# Shaping a Minibinder for a Prevent-Host-Death Antitoxin

The target is a prevent-host-death protein from Actinomycetes, the antitoxin of a toxin-antitoxin system.

Target sequence: MATVRHFDTFTSARNNFRGVLDAARKGVVTTVTRDKERFVVVSADALREQLRRLLPSQAVVVSEGGGWAAFIPGVPVHGDADSFDDAIGDLIDALRDYADDWNDRLHSAPNHGQHHSLVELVELSDDEQLREWLVGRTDAVTDTAGALART

Its binding site combines beta strands, neighboring loops and helices bearing acidic side chains. A 91-residue minibinder meets this surface mainly through its first two helices.

Starting binder sequence: SEKSRALSKGLMILFDLQVPDDEEYSFNLFKRAKKIEFTDDPKEIDKILKDIIDYIKENGIELDEEKIQETLKALKPIEAKGVEEFLKRYR

This is the structural model for those sequences.
């Protein structure tokens, strides 16, 4: 089983695309060159896991005024709801809206270019994966009143 | 409403650039701006904007004009309009 790991043209990568995807699933780096630019194909799940490990959410969640507030320092997103779970859901909605704004306009604005990896993580994650990233994966431990530790 | 959400988002983006390294200021400004999303009552919005302005002034936060212009360039028209209206009140 020969594995081609580098394609010098779009056409050669296209003609072998099943092999490109099979290599990516196995974690083998496959490169494609187009117009002197190099691209890689990687598993979405593998990339998401790598980004999750490199980017702790550092979400801050606090109980306030009979409700819950959640935010991520350095990112202009905020969740607010009457329950903890709903506040995290509101924060997730804000993150997806931010990622849309980032892709549309903010990526070139001051203080936002550094969020490329965050936006990739948001786009590669479903809501349950984002929730786990925001609140951490804790065994049957319920949240305490007040702020959660940053993750 | 679309207008209230746009004002809230525009203000959070503005403040993110103004206090990028201060978690306490960021949290308190974003929390206040977020409240705008939950109301269409102009009187409630005016109270929230006053609360934001009071917080900024009480903490000696100065809004940098260059950063304001960078923010306005990055915003959608409806968001920028809301931020400009806030700035008229602040100034």

Every statement about binding rests on a prediction, with structures and outcomes alike computed rather than measured. All mutations are in the binder, and each variant is built on and compared with the baseline, the best design so far.

## Helix 1 and the neighboring aromatic residues

The first variant has aspartate in place of Leu17, and predicted affinity increases. On helix 1, leucine rests against target Pro110 and Asn111, whereas aspartate forms hydrogen bonds with target Asn111 and His112. This polar loop seems better served by a hydrogen-bond acceptor than by a hydrocarbon. Asp17 enters the baseline.

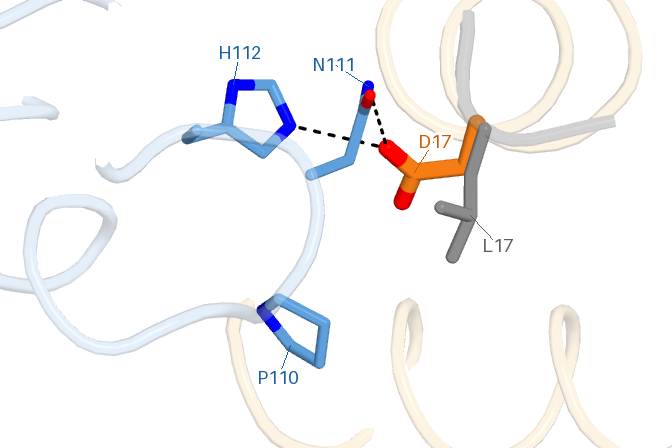
Aspartate (orange) in place of Leu17 (gray), with target Pro110, Asn111 and His112 in blue. In every panel, a dashed line is a polar contact in that particular model; the text goes by what most predictions agree on, which may be fewer bonds.

Next come methionine in place of Asp17, tyrosine in place of Phe27 and valine in place of Phe30. Predicted affinity decreases sharply. In the baseline, Asp17 bonds to the polar loop, Phe27 lies against target Val62, Ala69 and Phe71, and Phe30 covers target Val75, Pro76 and His78. The variant cannot be placed reliably on the target, so its contacts are unknown, and no single mutation can be blamed. The baseline stands.

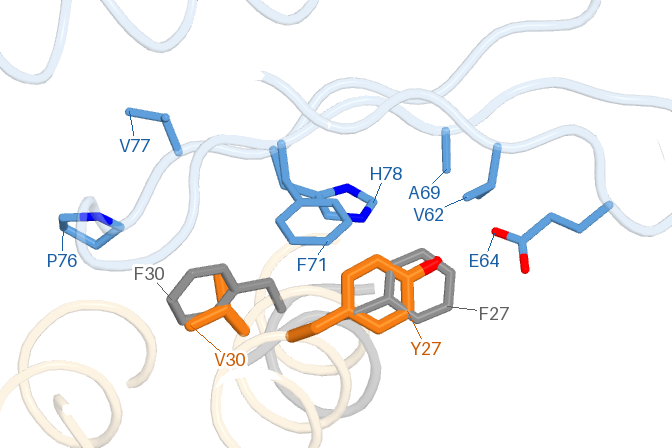
Tyrosine in place of Phe27 and valine in place of Phe30, near target Val62, Phe71, Pro76 and His78.

## The loop at the rim

With phenylalanine in place of Leu75, predicted affinity decreases. The leucine, in a binder loop, only grazes target Arg105, while the larger ring reaches target Leu106. Binder Ala74 gains a backbone hydrogen bond to target Arg105, but binder Lys9 and Lys76 now lie near that arginine's positive charge, and helix 1 loses hydrogen bonds to target Asn111 and His112. These costs may outweigh the added packing. Leu75 stays.

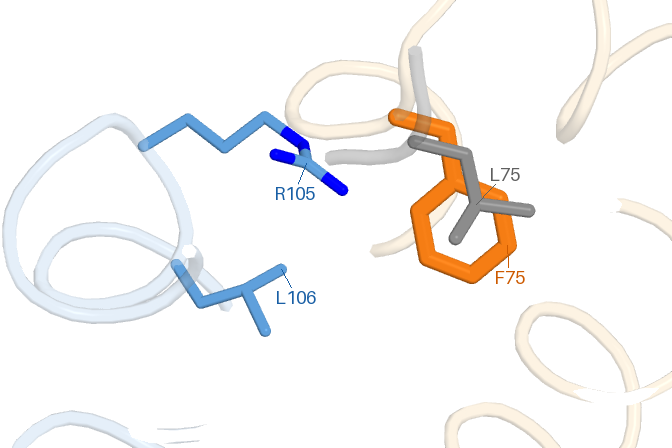
Phenylalanine in place of Leu75, beside target Arg105 and Leu106.

## Around target Pro76 and His78

Glutamine in place of Met12 brings a large decrease in predicted affinity. Methionine extends from helix 1 onto target Pro76 and His78, but with glutamine no dependable binding arrangement emerges. Since the side chains are similar in length, polarity is the likely problem, and the mutation is dropped.

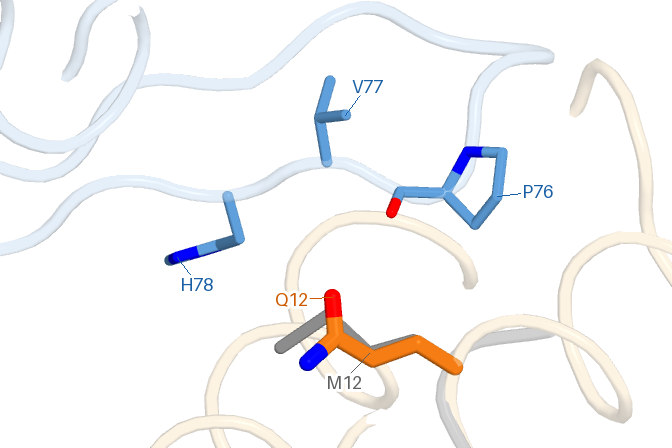
Glutamine in place of Met12, with target Pro76, Val77 and His78.

With tyrosine in place of Lys34, on helix 2, predicted affinity decreases steeply. Lysine forms a salt bridge with target Asp90 and a hydrogen bond to the backbone of target His78. Tyrosine lies along target His78, Gly79 and Asp80 and hydrogen-bonds to Asp90, but supplies neither the charge nor the backbone bond. This acidic patch appears to prefer a cation, and Lys34 is retained.

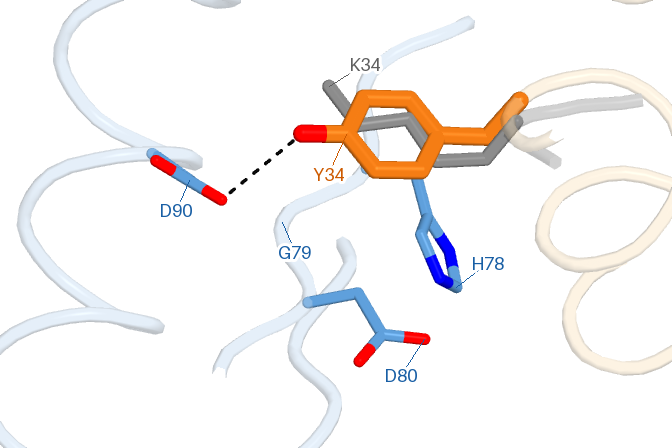
Tyrosine in place of Lys34, among target His78, Gly79, Asp80 and Asp90.

The next variant carries asparagine in place of Ile13, and predicted affinity decreases greatly. Both side chains touch target Pro76 from helix 1, although binder Asp17 loses its hydrogen bond to target His112 in the variant. Burying an amide against a nonpolar ring strips away water without replacing its hydrogen bonds, a plausible reason why the contact is worth less. Ile13 remains.

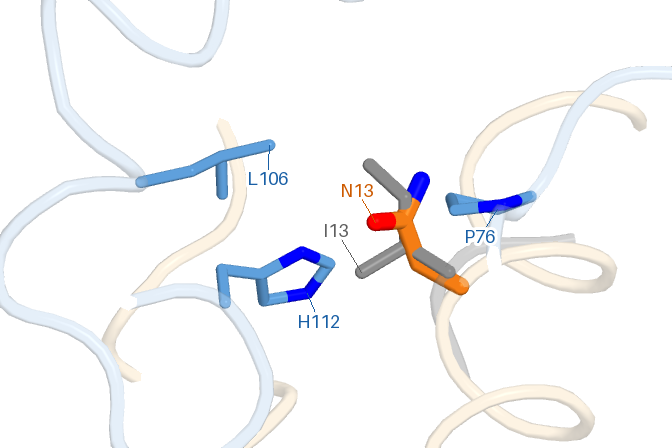
Asparagine in place of Ile13, near target Pro76, Leu106 and His112.

With tyrosine in place of Asp16, predicted affinity increases. Aspartate at this helix 1 position touches target Pro76 and hydrogen-bonds to Asn111. Tyrosine fits against target Gly74, Pro76, Asn111 and His112, with hydrogen bonds to Gln114, His115 and the Asn111 backbone. A broad ring with a polar tip probably suits the space between these two target loops, even though a few contacts lapse, including the bond from binder Asp17 to target Asn111. Tyr16 joins the baseline.

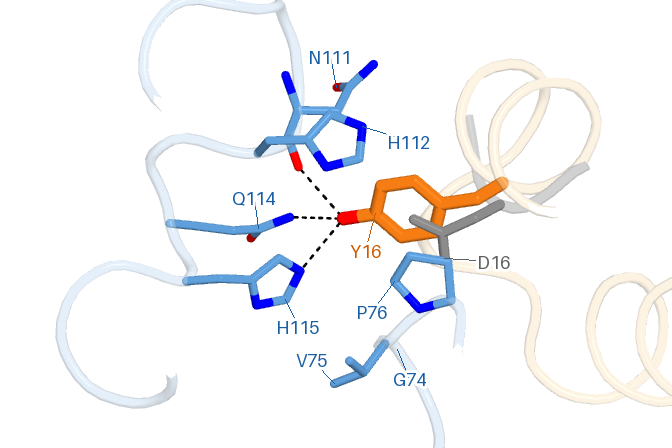
Tyrosine in place of Asp16, with target Gly74, Pro76, Asn111, His112, Gln114 and His115.

## The target's strands and adjoining loops

Histidine in place of Phe27 leaves predicted affinity essentially unchanged. The smaller ring on helix 2 keeps contact with target Phe71 but loses Val62, while binder Ile13 picks up target Tyr98. The position apparently tolerates a more polar ring, but the baseline keeps Phe27.

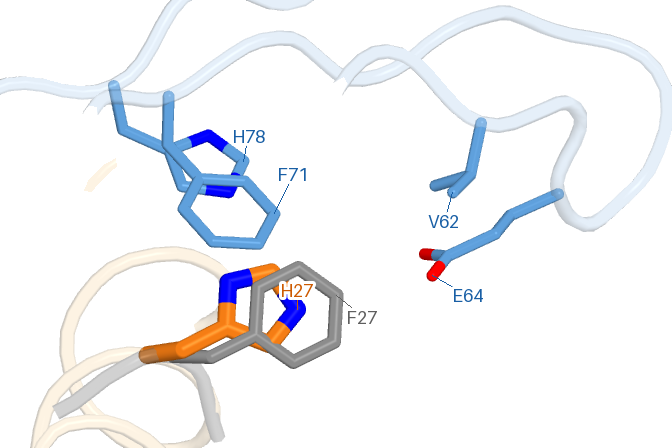
Histidine in place of Phe27, facing target Val62, Glu64, Phe71 and His78.

Another variant combines glutamine in place of Tyr16, valine in place of Phe27 and histidine in place of Lys31. Predicted affinity decreases markedly. Gln16 touches target Gly74 and Pro76 and bonds to the Gly74 backbone, but no longer reaches the loop from Asn111 to His115. Val27 loses target Val62, and His31 stays against target His78 while adding a hydrogen bond to Asp80. Losing the tyrosine's network is a likely cause, though the three effects cannot be separated. None is kept.

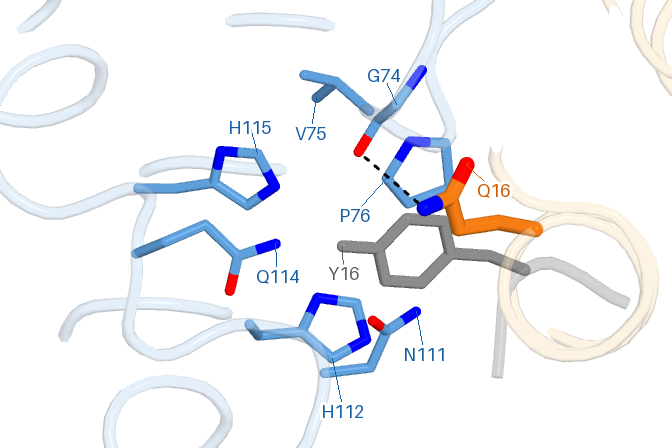
Glutamine in place of Tyr16, with target Gly74, Pro76, Asn111, Gln114 and His115.

With isoleucine in place of Met12, glycine in place of Pro20 and asparagine in place of Glu70, predicted affinity increases. Binder position 12 shifts its contact from target His78 to Pro76 and remains hydrophobic. Loop position 20 leaves target Asn111 and just brushes Gly74, while position 70, on helix 4, still meets target Pro110. Binder Ile13, Tyr16 and Phe27 gain contacts with target Tyr98, Val75 and Ala69, respectively. This suggests a closer overall fit, but the credit belongs to the set, and all three mutations enter the baseline.

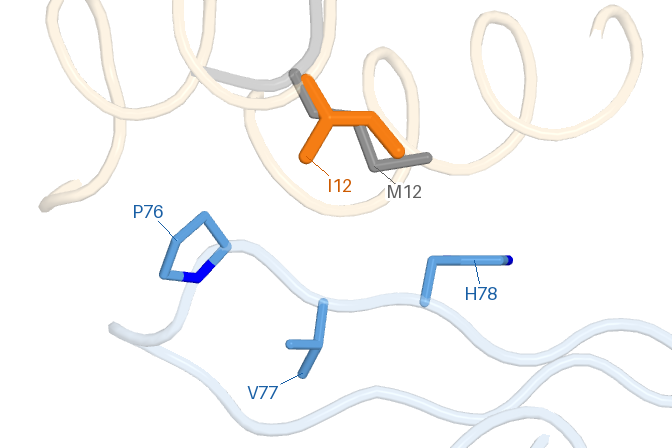
Isoleucine in place of Met12, beside target Pro76, Val77 and His78.

## Along helix 2

Tyrosine in place of Phe38 makes no appreciable difference to predicted affinity. Either ring rests on target Asp80, and the hydroxyl adds a hydrogen bond to target Asp90. That bond may merely replace one to water. Phe38 stays.

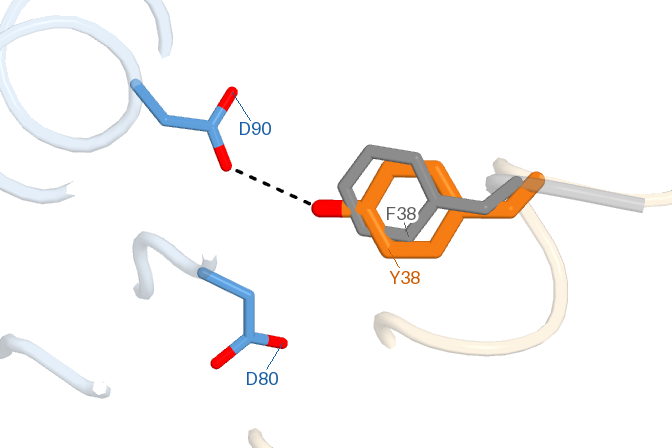
Tyrosine in place of Phe38, near target Asp80 and Asp90.

With aspartate in place of Glu23, predicted affinity holds steady. Glutamate leans on target Phe71 and Pro73, whereas the shorter aspartate only skims them and Gly74. This packing seems to contribute little, and the baseline is unchanged.

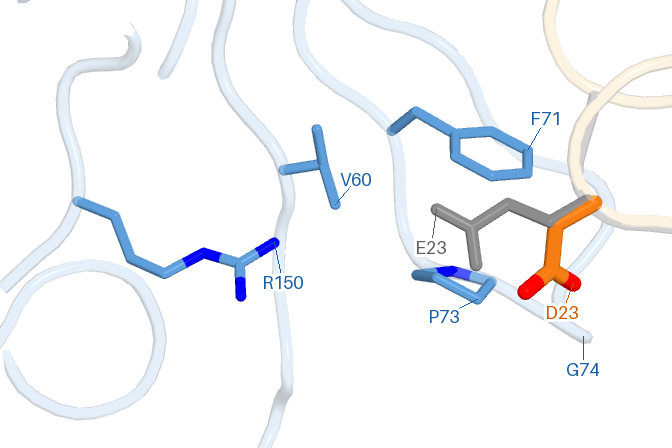
Aspartate in place of Glu23, with target Phe71, Pro73 and Gly74.

Methionine in place of Phe30 gives about the same predicted affinity. It keeps the ring's contact with target Pro76 but gives up His78, while binder Lys34 gains target Gly79. A flexible hydrophobic chain can apparently cover the proline adequately. The baseline retains Phe30.

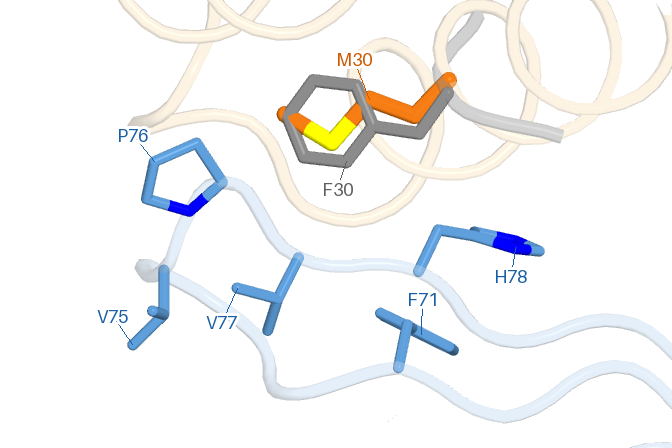
Methionine in place of Phe30, near target Phe71, Pro76 and His78.

With proline in place of Glu23, predicted affinity hardly moves. Proline loses target Pro73 and scarcely reaches Phe71. As with aspartate, the result suggests that this position bears little of the interface. Glu23 remains.

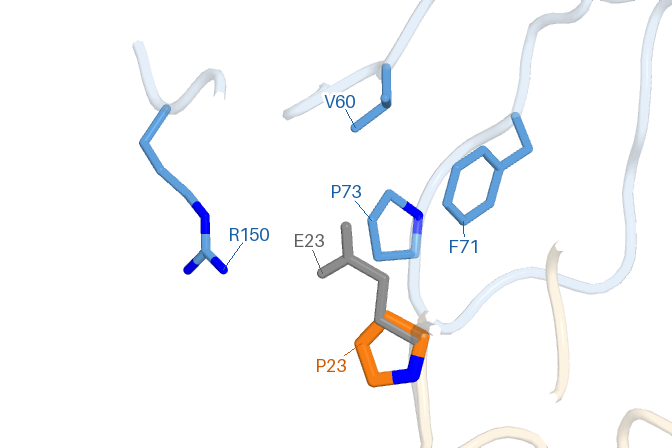
Proline in place of Glu23, with target Val60, Phe71, Pro73 and Arg150.

## Helix 1 between the target loops

A variant with serine in place of Tyr16, leucine in place of Asp17 and leucine in place of Tyr90 shows a large decrease in predicted affinity. Of Tyr16's many partners, serine retains only target Pro76. Leu17 touches target Asn111 but loses the hydrogen bond to His112, and binder position 90, on helix 5, has no consistent target contact in either form. New contacts around target Phe71, Pro73 and Gly74 do not compensate. The helix 1 losses are the likeliest explanation, although an effect of Leu90 on the binder's fold cannot be excluded. The baseline stands.

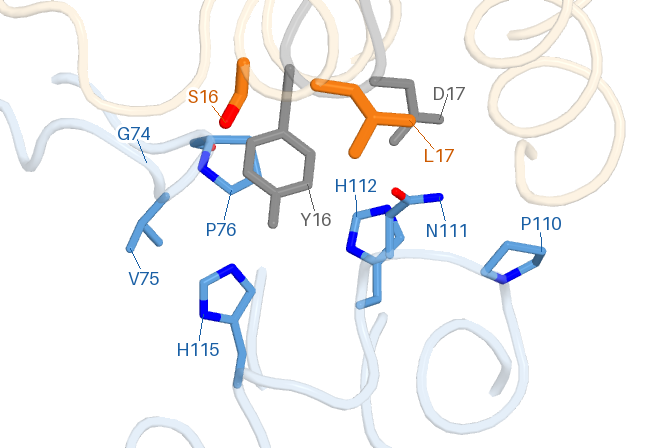
Serine in place of Tyr16 and leucine in place of Asp17, near target Pro76, Asn111, His112 and His115.

## The whole interface

The best design carries Ile12, Tyr16, Asp17, Gly20 and Asn70. Its predicted affinity is far above that of the start, and its interface is modelled with confidence.

Final binder sequence: SEKSRALSKGLIILFYDQVGDDEEYSFNLFKRAKKIEFTDDPKEIDKILKDIIDYIKENGIELDEEKIQNTLKALKPIEAKGVEEFLKRYR

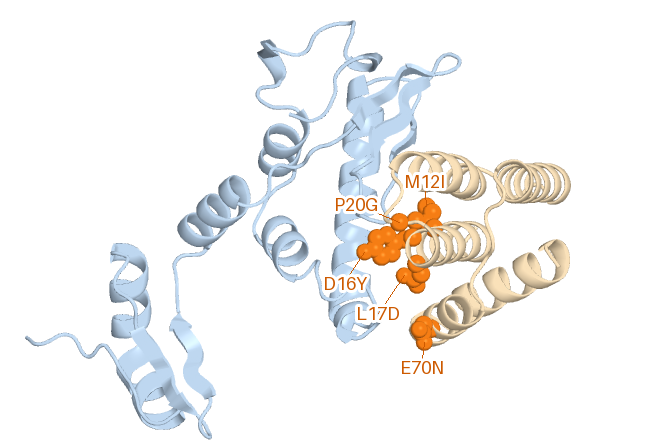
The final complex, with the target pale blue, the binder pale orange and side chains that differ from the start as orange spheres.

The predictions favor a binder that covers target Pro76 with nonpolar side chains and offers hydrogen bonds to the target loop from Asn111 to His115. On helix 1, this means hydrophobic residues at positions 12 and 13, tyrosine at 16 and aspartate at 17. On helix 2, they favor lysine at 34, paired with target Asp90.

Other binder positions allow some latitude: phenylalanine or histidine at 27, phenylalanine or methionine at 30, phenylalanine or tyrosine at 38, and varied residues at 23. The predictions argue against amides at 12 or 13, tyrosine at 34 and phenylalanine at 75. They also disfavor shrinking Tyr16, though that evidence comes from combined mutations and from the lower predicted affinity with aspartate there.